Mutating a minibinder against a Dyadobacter hemin receptor

The starting design is a 64-residue helical minibinder that lays its first and fourth helices across a helical face of the target, a hemin receptor from Dyadobacter (possibly just one domain of it). Nothing here has been assayed: the structures and every effect on binding are a model's predictions.

Target: MTDSKILIIKNSWFHIINNTENAGEYFYQVLFQLDPSLKPMFKTNTEEQSKKLVMMLSYVISKLNVLDQIMPQIEGLAQRHTKYGVSPDHYQIVGQALIQMLEYKLEKHWNEEIKAAWLEVYTILSGAMIQSTSEVYNV

Starting design: HETLLDLAIRYAKWFHNYGEEEAQDKIEKALKELGDEEAIKEFLKARRAGKVDDFYDWLFEKLN

On helix 1, binder L5, A8 and I9 gather around target M55, and D6 forms a salt bridge with target K51. Further along, binder K13 rests on target I17, H16 on target F14, and N17 hydrogen-bonds to target N18. On helix 4, binder Y56 and F60 lie against target M55 and Y59, D57 engages target Y59 and K63, and E61 meets target Q73. Mutations are always in the binder, and target residues are labelled as such.

1. D6→T with Y56→F comes out behind the start in the prediction. Threonine cannot keep the salt bridge to target K51, and phenylalanine holds target Y59 but lets go of target M55 and S62. The pose shifts, and the hydrogen bonds from binder N17 and D57 disappear. Either mutation could be responsible, and neither is kept.

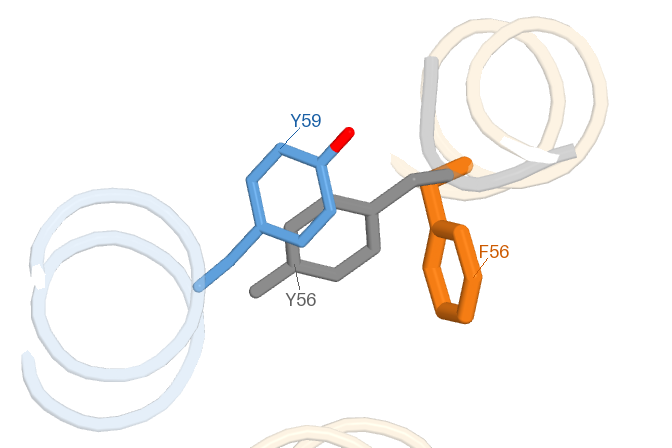
Y56→F beside target Y59, with the old binder laid onto the new pose, the old side chain gray, the new one orange and target residues blue. Here and below, any dashes link polar atoms that lie close in one sampled model; the text counts only contacts that most of the models share.

2. L5→N with L59→Q gives a large predicted loss, and the model cannot place the binder with confidence. Binder L5 had covered target M55 and the stems of target K51 and K52, while binder L59 only grazed that methionine. Two polar amides probably suit this greasy patch poorly and may also weaken the binder's core. The starting design stays.

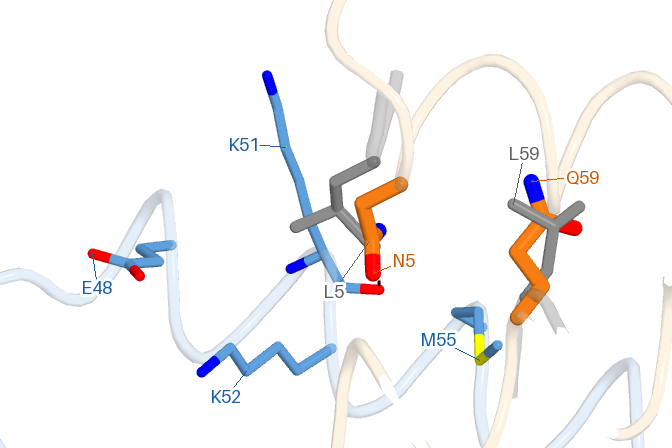
L5→N and L59→Q, with target E48, K51, K52 and M55.

3. R48→K with E61→K is predicted to be beneficial. Position 48, on helix 3, has no steady target contact either way, and K61 gives up the glutamate's contact with target Q73. Elsewhere, binder A12 settles on target F14 and L63 on target M55, and Y56 hydrogen-bonds to the backbone of target Y59. Binder A8 and Y56 leave target M55, and Y56 also leaves target S62. The benefit seems indirect, and both mutations go forward in the best design so far.

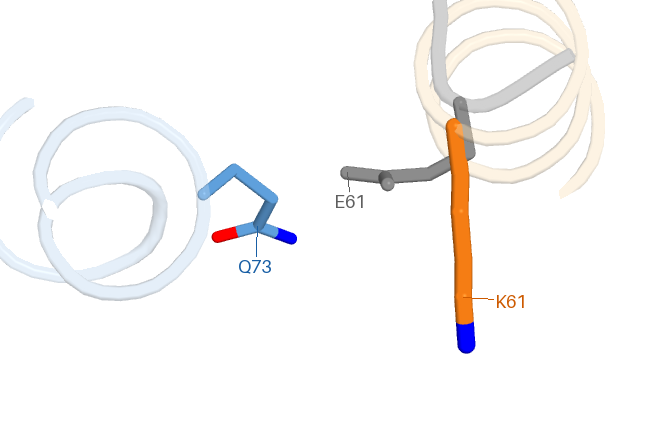
E61→K, with target Q73.

4. H16→E with Y56→F falls far behind in the prediction, leaving no reliable pose. Binder H16 had lain on target F14, and Y56 had both packed on target Y59 and bonded to its backbone. Replacing a ring with a carboxylate and removing a hydroxyl may loosen both helices at once. The pair is dropped.

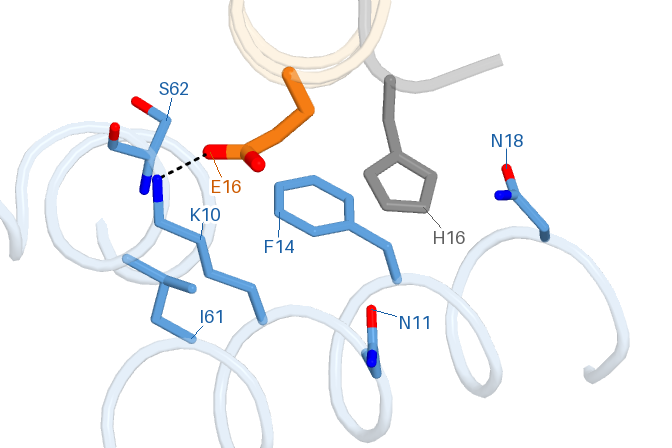
H16→E, with target K10, N11, F14 and N18 among the surrounding residues.

5. With A12→M and D53→Y, the modelled interface deteriorates. Methionine extends the alanine's contact with target F14 to target M55, S58 and Y59. Where aspartate only skimmed target K63, tyrosine packs against it and bonds to the backbone of target S62. However, binder Y56 loses its hydrogen bond and L63 leaves target M55, so the added bulk may displace better contacts than it makes. Neither is retained.

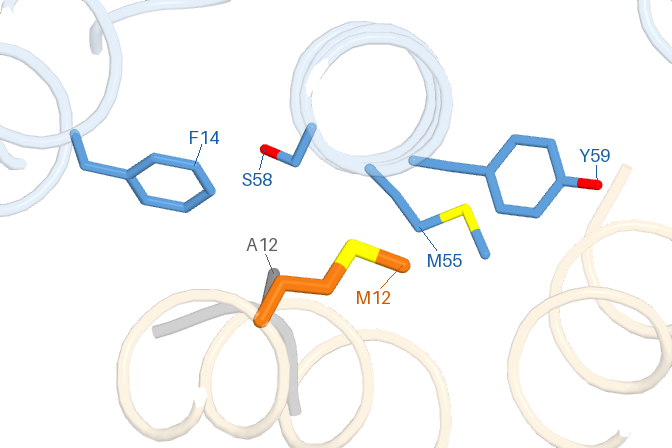
A12→M, with target F14, M55, S58 and Y59.

6. H16→L with Y56→F is predicted to be strongly deleterious, and again the binder has no dependable placement. A hydrophobic leucine does no more than glutamate to rescue the pair, so charge alone is unlikely to explain round 4. The shared cause could be losing the histidine ring on target F14, the tyrosine's bond to target Y59, or both. The round 3 design stands.

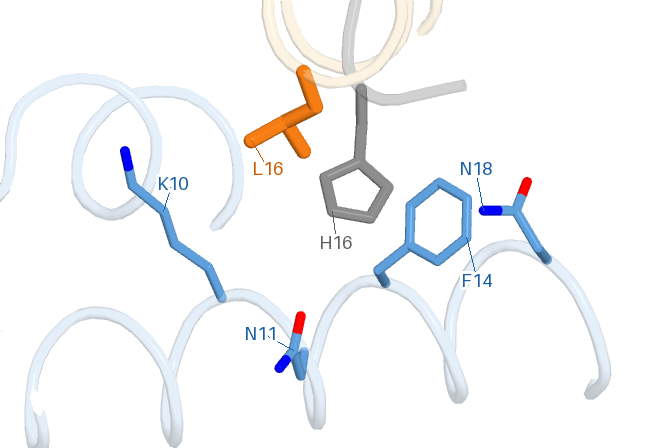
H16→L, with target K10, N11, F14 and N18.

7. H1→E with F15→L comes out ahead in the prediction. Neither the N-terminal position nor position 15, on helix 1, holds a steady target contact before or after, and binder F60 even loses its contact with target M55. The contacts do not explain the gain, though an acidic residue can stabilize the start of a helix. Both mutations join the best design so far.

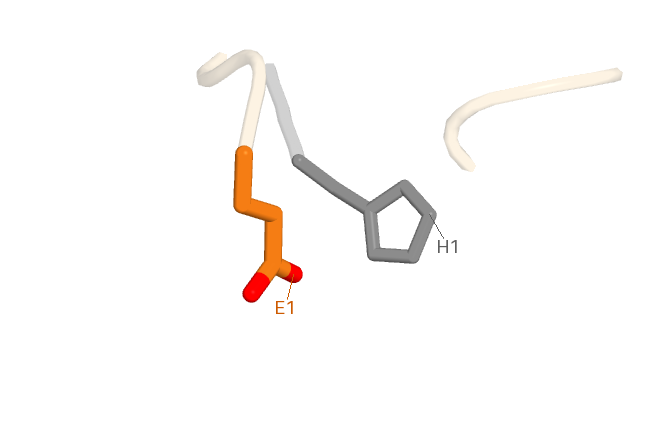
H1→E, with no target residue near enough to be drawn.

8. K13→M with D53→E brings a large predicted loss. In the current design, binder K13 lies on target I17 and hydrogen-bonds to its backbone. Methionine keeps the packing and reaches target N18, but has no amino group to offer the bond. Position 53 remains marginal to target K63, which casts suspicion on the lost lysine without proving it. Both are discarded.

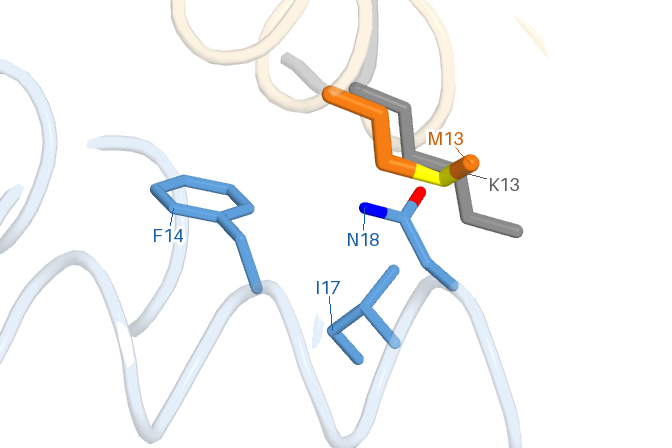
K13→M, with target F14, I17 and N18.

9. H16→E with Y56→F, now tried on the round 7 design, is predicted to be deleterious. This time there is a pose to inspect. Glutamate still meets target F14 but loses the histidine's contact with target K10. Phenylalanine packs on target M55 and Y59 without the backbone hydrogen bond, and binder L63 leaves target M55. The new packing apparently does not make up for these losses, and the pair is set aside.

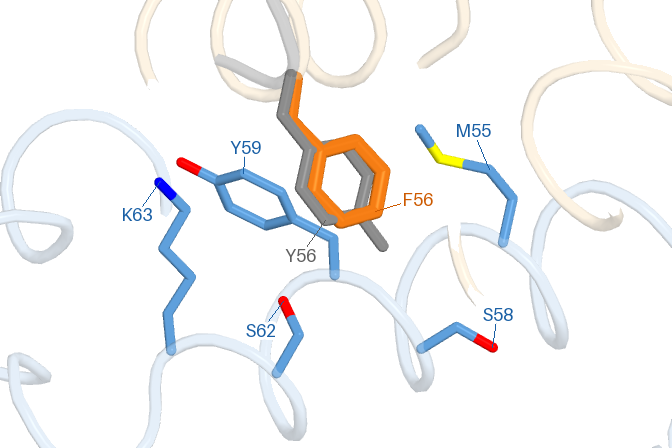
Y56→F, with target M55, S58, Y59, S62 and K63.

10. With K13→L and L63→A, the modelled interface deteriorates sharply. Leucine 13 abandons target I17 for target F14 and N18, and the neighbouring binder N17 loses its hydrogen bond. Alanine 63 is too short to cover target M55 as leucine did. Both ends of the interface are affected, so the blame cannot be divided, and neither mutation stays.

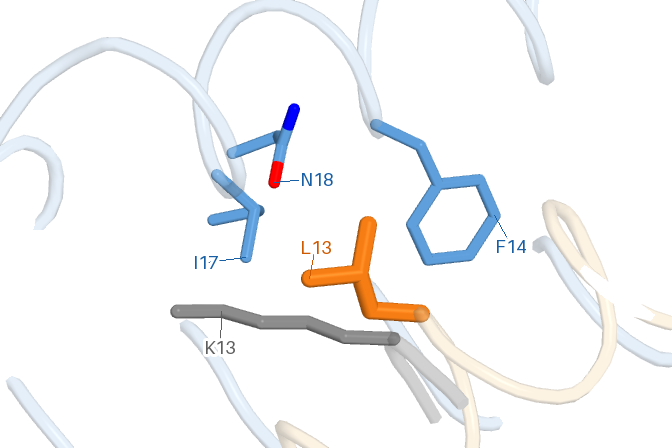
K13→L, with target F14, I17 and N18.

11. D53→S with L63→V finishes behind in the prediction. Serine, like aspartate, hardly reaches target K63, while valine only brushes target K52 and M55. Binder L5 and I9 also come off that methionine, although A8 and Y56 move onto it. The shorter, branched valine may unsettle the hydrophobic cluster there. The best design so far is unchanged.

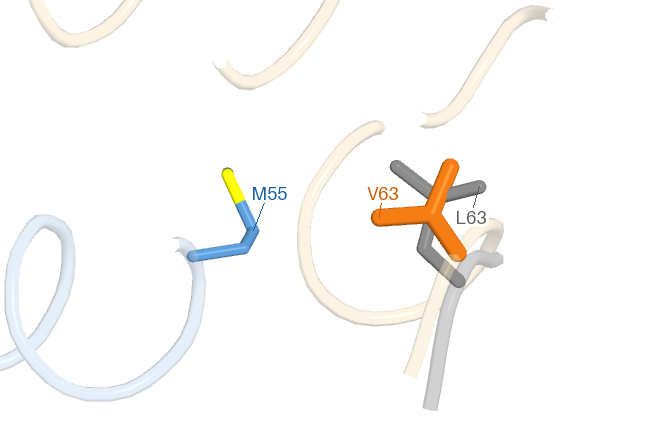
L63→V, with target M55.

12. F60→L with N64→Q produces a large predicted loss. The phenylalanine spanned target M56, Y59 and Q73, whereas leucine reaches only target M55 and Y59. At the C-terminus, the backbone hydrogen bond to target R80 goes. Binder D57 and N17 lose their polar links too, suggesting that the disturbance spreads well beyond the mutated sites. The pair is rejected.

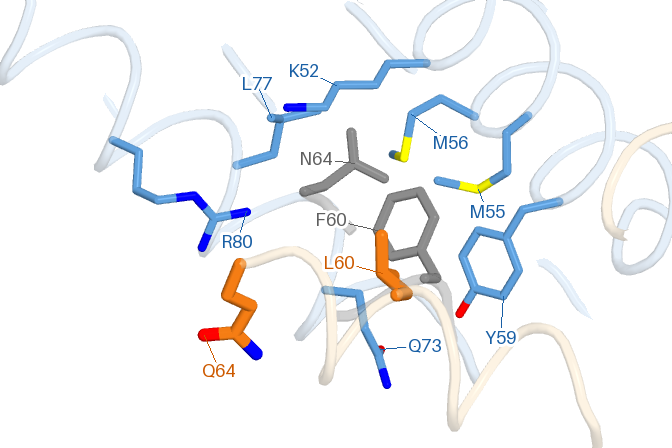
F60→L and N64→Q, with target M55, M56, Y59, Q73 and R80 among the nearby residues.

13. K13→E with Y56→N is predicted to be highly deleterious. Glutamate trades both of the lysine's interactions with target I17 for a contact with target N18, and a carboxylate cannot donate to a backbone carbonyl. Asparagine is polar like tyrosine, but scarcely reaches target Y59. Each helix seems to lose an anchor, and neither change is carried on.

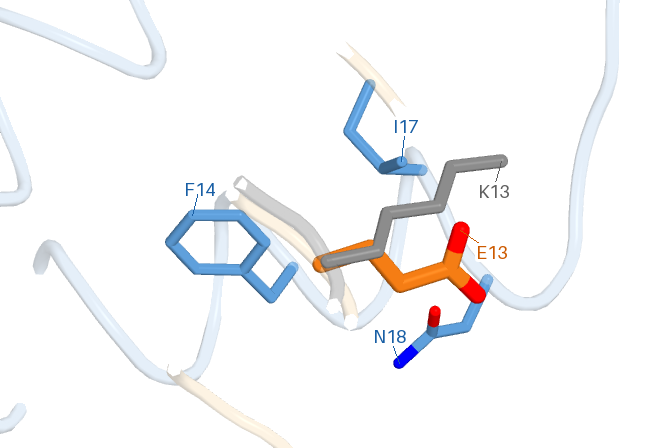
K13→E, with target F14, I17 and N18.

14. K13→Q with D57→K comes out far behind in the prediction. Glutamine stays on target I17 and moves its hydrogen bond to target N18. Lysine 57 forfeits both the hydrogen bond to target Y59 and the salt bridge to target K63, putting a positive charge near another. That reversal is a plausible culprit, though position 13 loses its charge as well. Both are dropped.

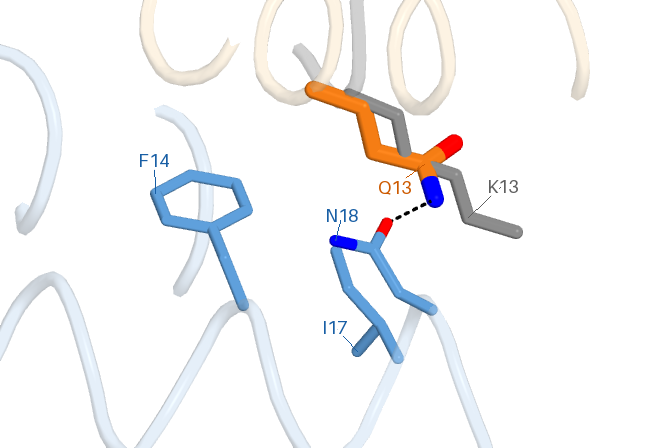
K13→Q, with target F14, I17 and N18.

15. K13→R with F60→Y is predicted to be neutral. Arginine rests on target I17 and bonds to target N18, much as glutamine did, but remains positive. Tyrosine preserves the phenylalanine's contacts and adds target M55, while binder N64 loses its bond to target R80. Unless the two effects cancel, a long cation at 13 and an aromatic ring at 60 may matter more than the exact residues. With no gain, the round 7 design stays.

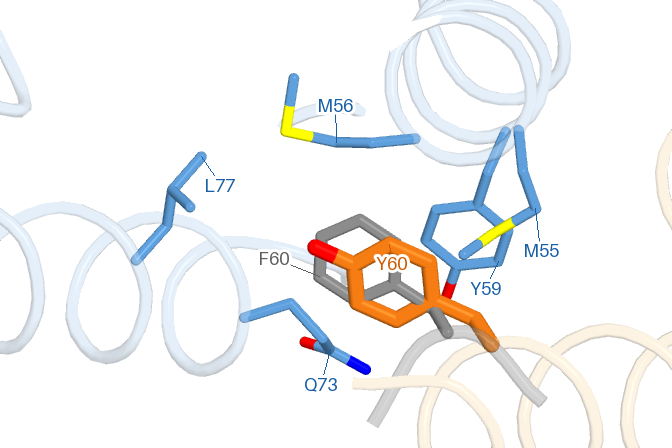
F60→Y, with target M55, M56, Y59, Q73 and L77.

16. With A8→W and Y56→H, the modelled interface deteriorates badly. Tryptophan packs on target M55 and Y59, where alanine had only skirted the methionine, but histidine loses the tyrosine's hold on target Y59. Binder I9, A12 and H16 lose contacts with target M55, F14 and K10 respectively, as though the large ring were levering helix 1 away. Neither mutation is kept.

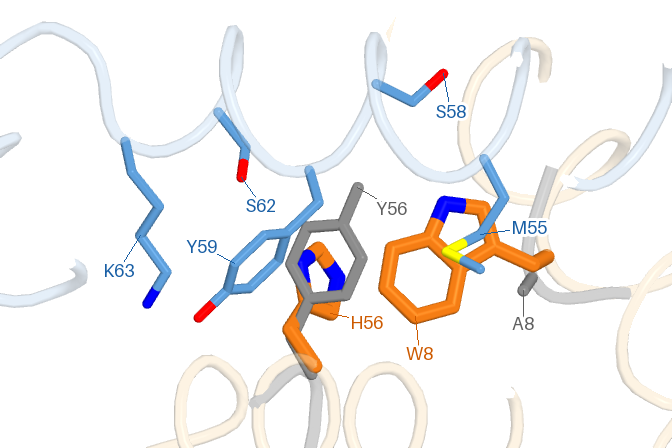
Y56→H and A8→W, with target M55, S58, Y59, S62 and K63.

17. L5→F with D57→T gives a predicted loss. Phenylalanine keeps target K51 and M55 and exchanges target K52 for V54, apparently crowding binder I9 off target K51 and V54. The salt bridge from binder D6 also breaks. Threonine, being uncharged, makes neither of the aspartate's links to target Y59 and K63. The pair goes no further.

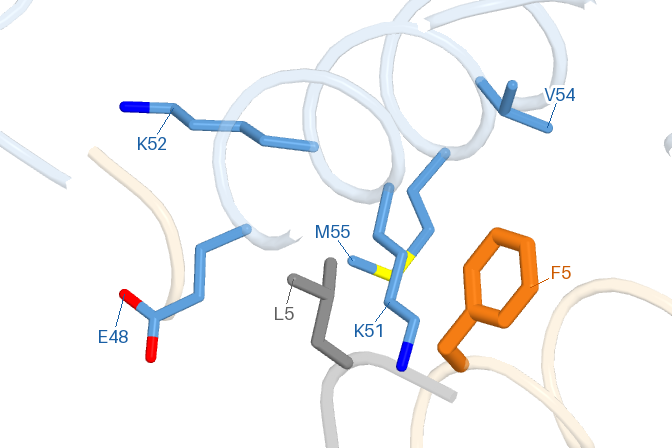
L5→F, with target E48, K51, K52, V54 and M55.

18. D57→S with N64→S ends up far behind in the prediction. Serine 64 still hydrogen-bonds to target R80, but serine 57 only grazes target Y59 and K63. Binder D54 takes over the salt bridge to target K63, while I9 and A12 lose packing on the other helix. An acid in a different place seems a poor substitute for D57, and both mutations are discarded.

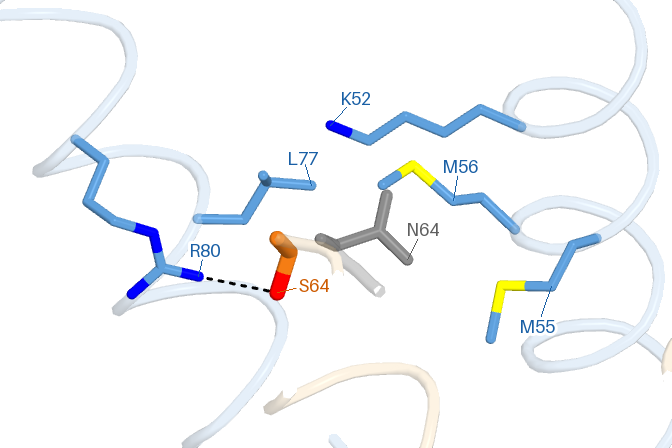
N64→S, with target K52, M55, M56, L77 and R80.

19. H16→N with F60→N is predicted to be deleterious. Asparagine 16 keeps target F14 but not target K10, and asparagine 60 keeps target Y59 but not target M56 or Q73. Binder A12 and L63 lose their packing as well. Small amides probably cover too little of the surface that the rings occupied, and neither is adopted.

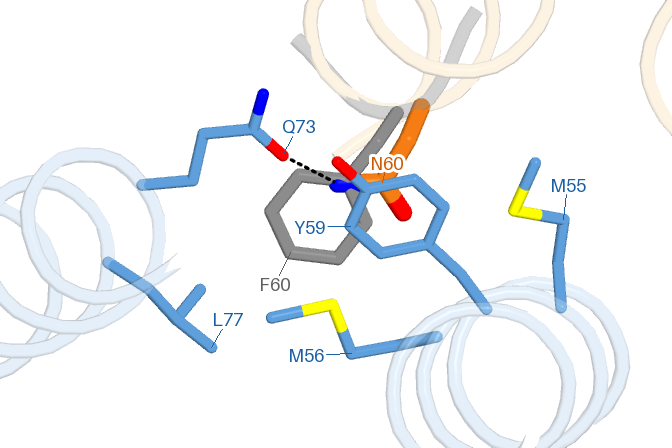
F60→N, with target M55, M56, Y59, Q73 and L77.

The best design overall is the one from round 7, carrying H1→E, F15→L, R48→K and E61→K. It comes out far ahead of the start in the prediction, with a confidently modelled interface, although none of its four new side chains makes a steady contact with the target.

Final design: EETLLDLAIRYAKWLHNYGEEEAQDKIEKALKELGDEEAIKEFLKARKAGKVDDFYDWLFKKLN

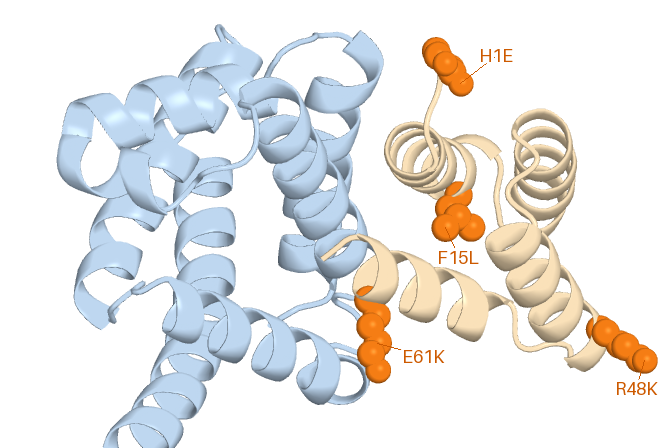
The whole final complex, with the target pale blue, the binder pale orange and the side chains that differ from the start as orange spheres.

Because mutations always came in pairs, the preferences of single positions are inferences. The predictions favor a hydrophobic centre on target M55, covered by aliphatic side chains at binder L5, I9 and L63, with small residues at 8 and 12. Along helix 1, they favor an acid at 6 for target K51, lysine or arginine at 13 over target I17, histidine at 16 on target F14 and K10, and N17 bonding to target N18.

On helix 4, they favor tyrosine at 56, which both packs on target Y59 and bonds to its backbone, aspartate at 57 for target Y59 and K63, and phenylalanine or tyrosine at 60 across target M56, Y59 and Q73. The predicted losses argue against shrinking these side chains or making the hydrophobic ones polar, removing the charge at 13 or 57, and adding bulk at 5, 8 or 12 just to touch more of the target. The predicted gains come from leaving those contacting residues in place and changing positions at or beyond the edge of the interface.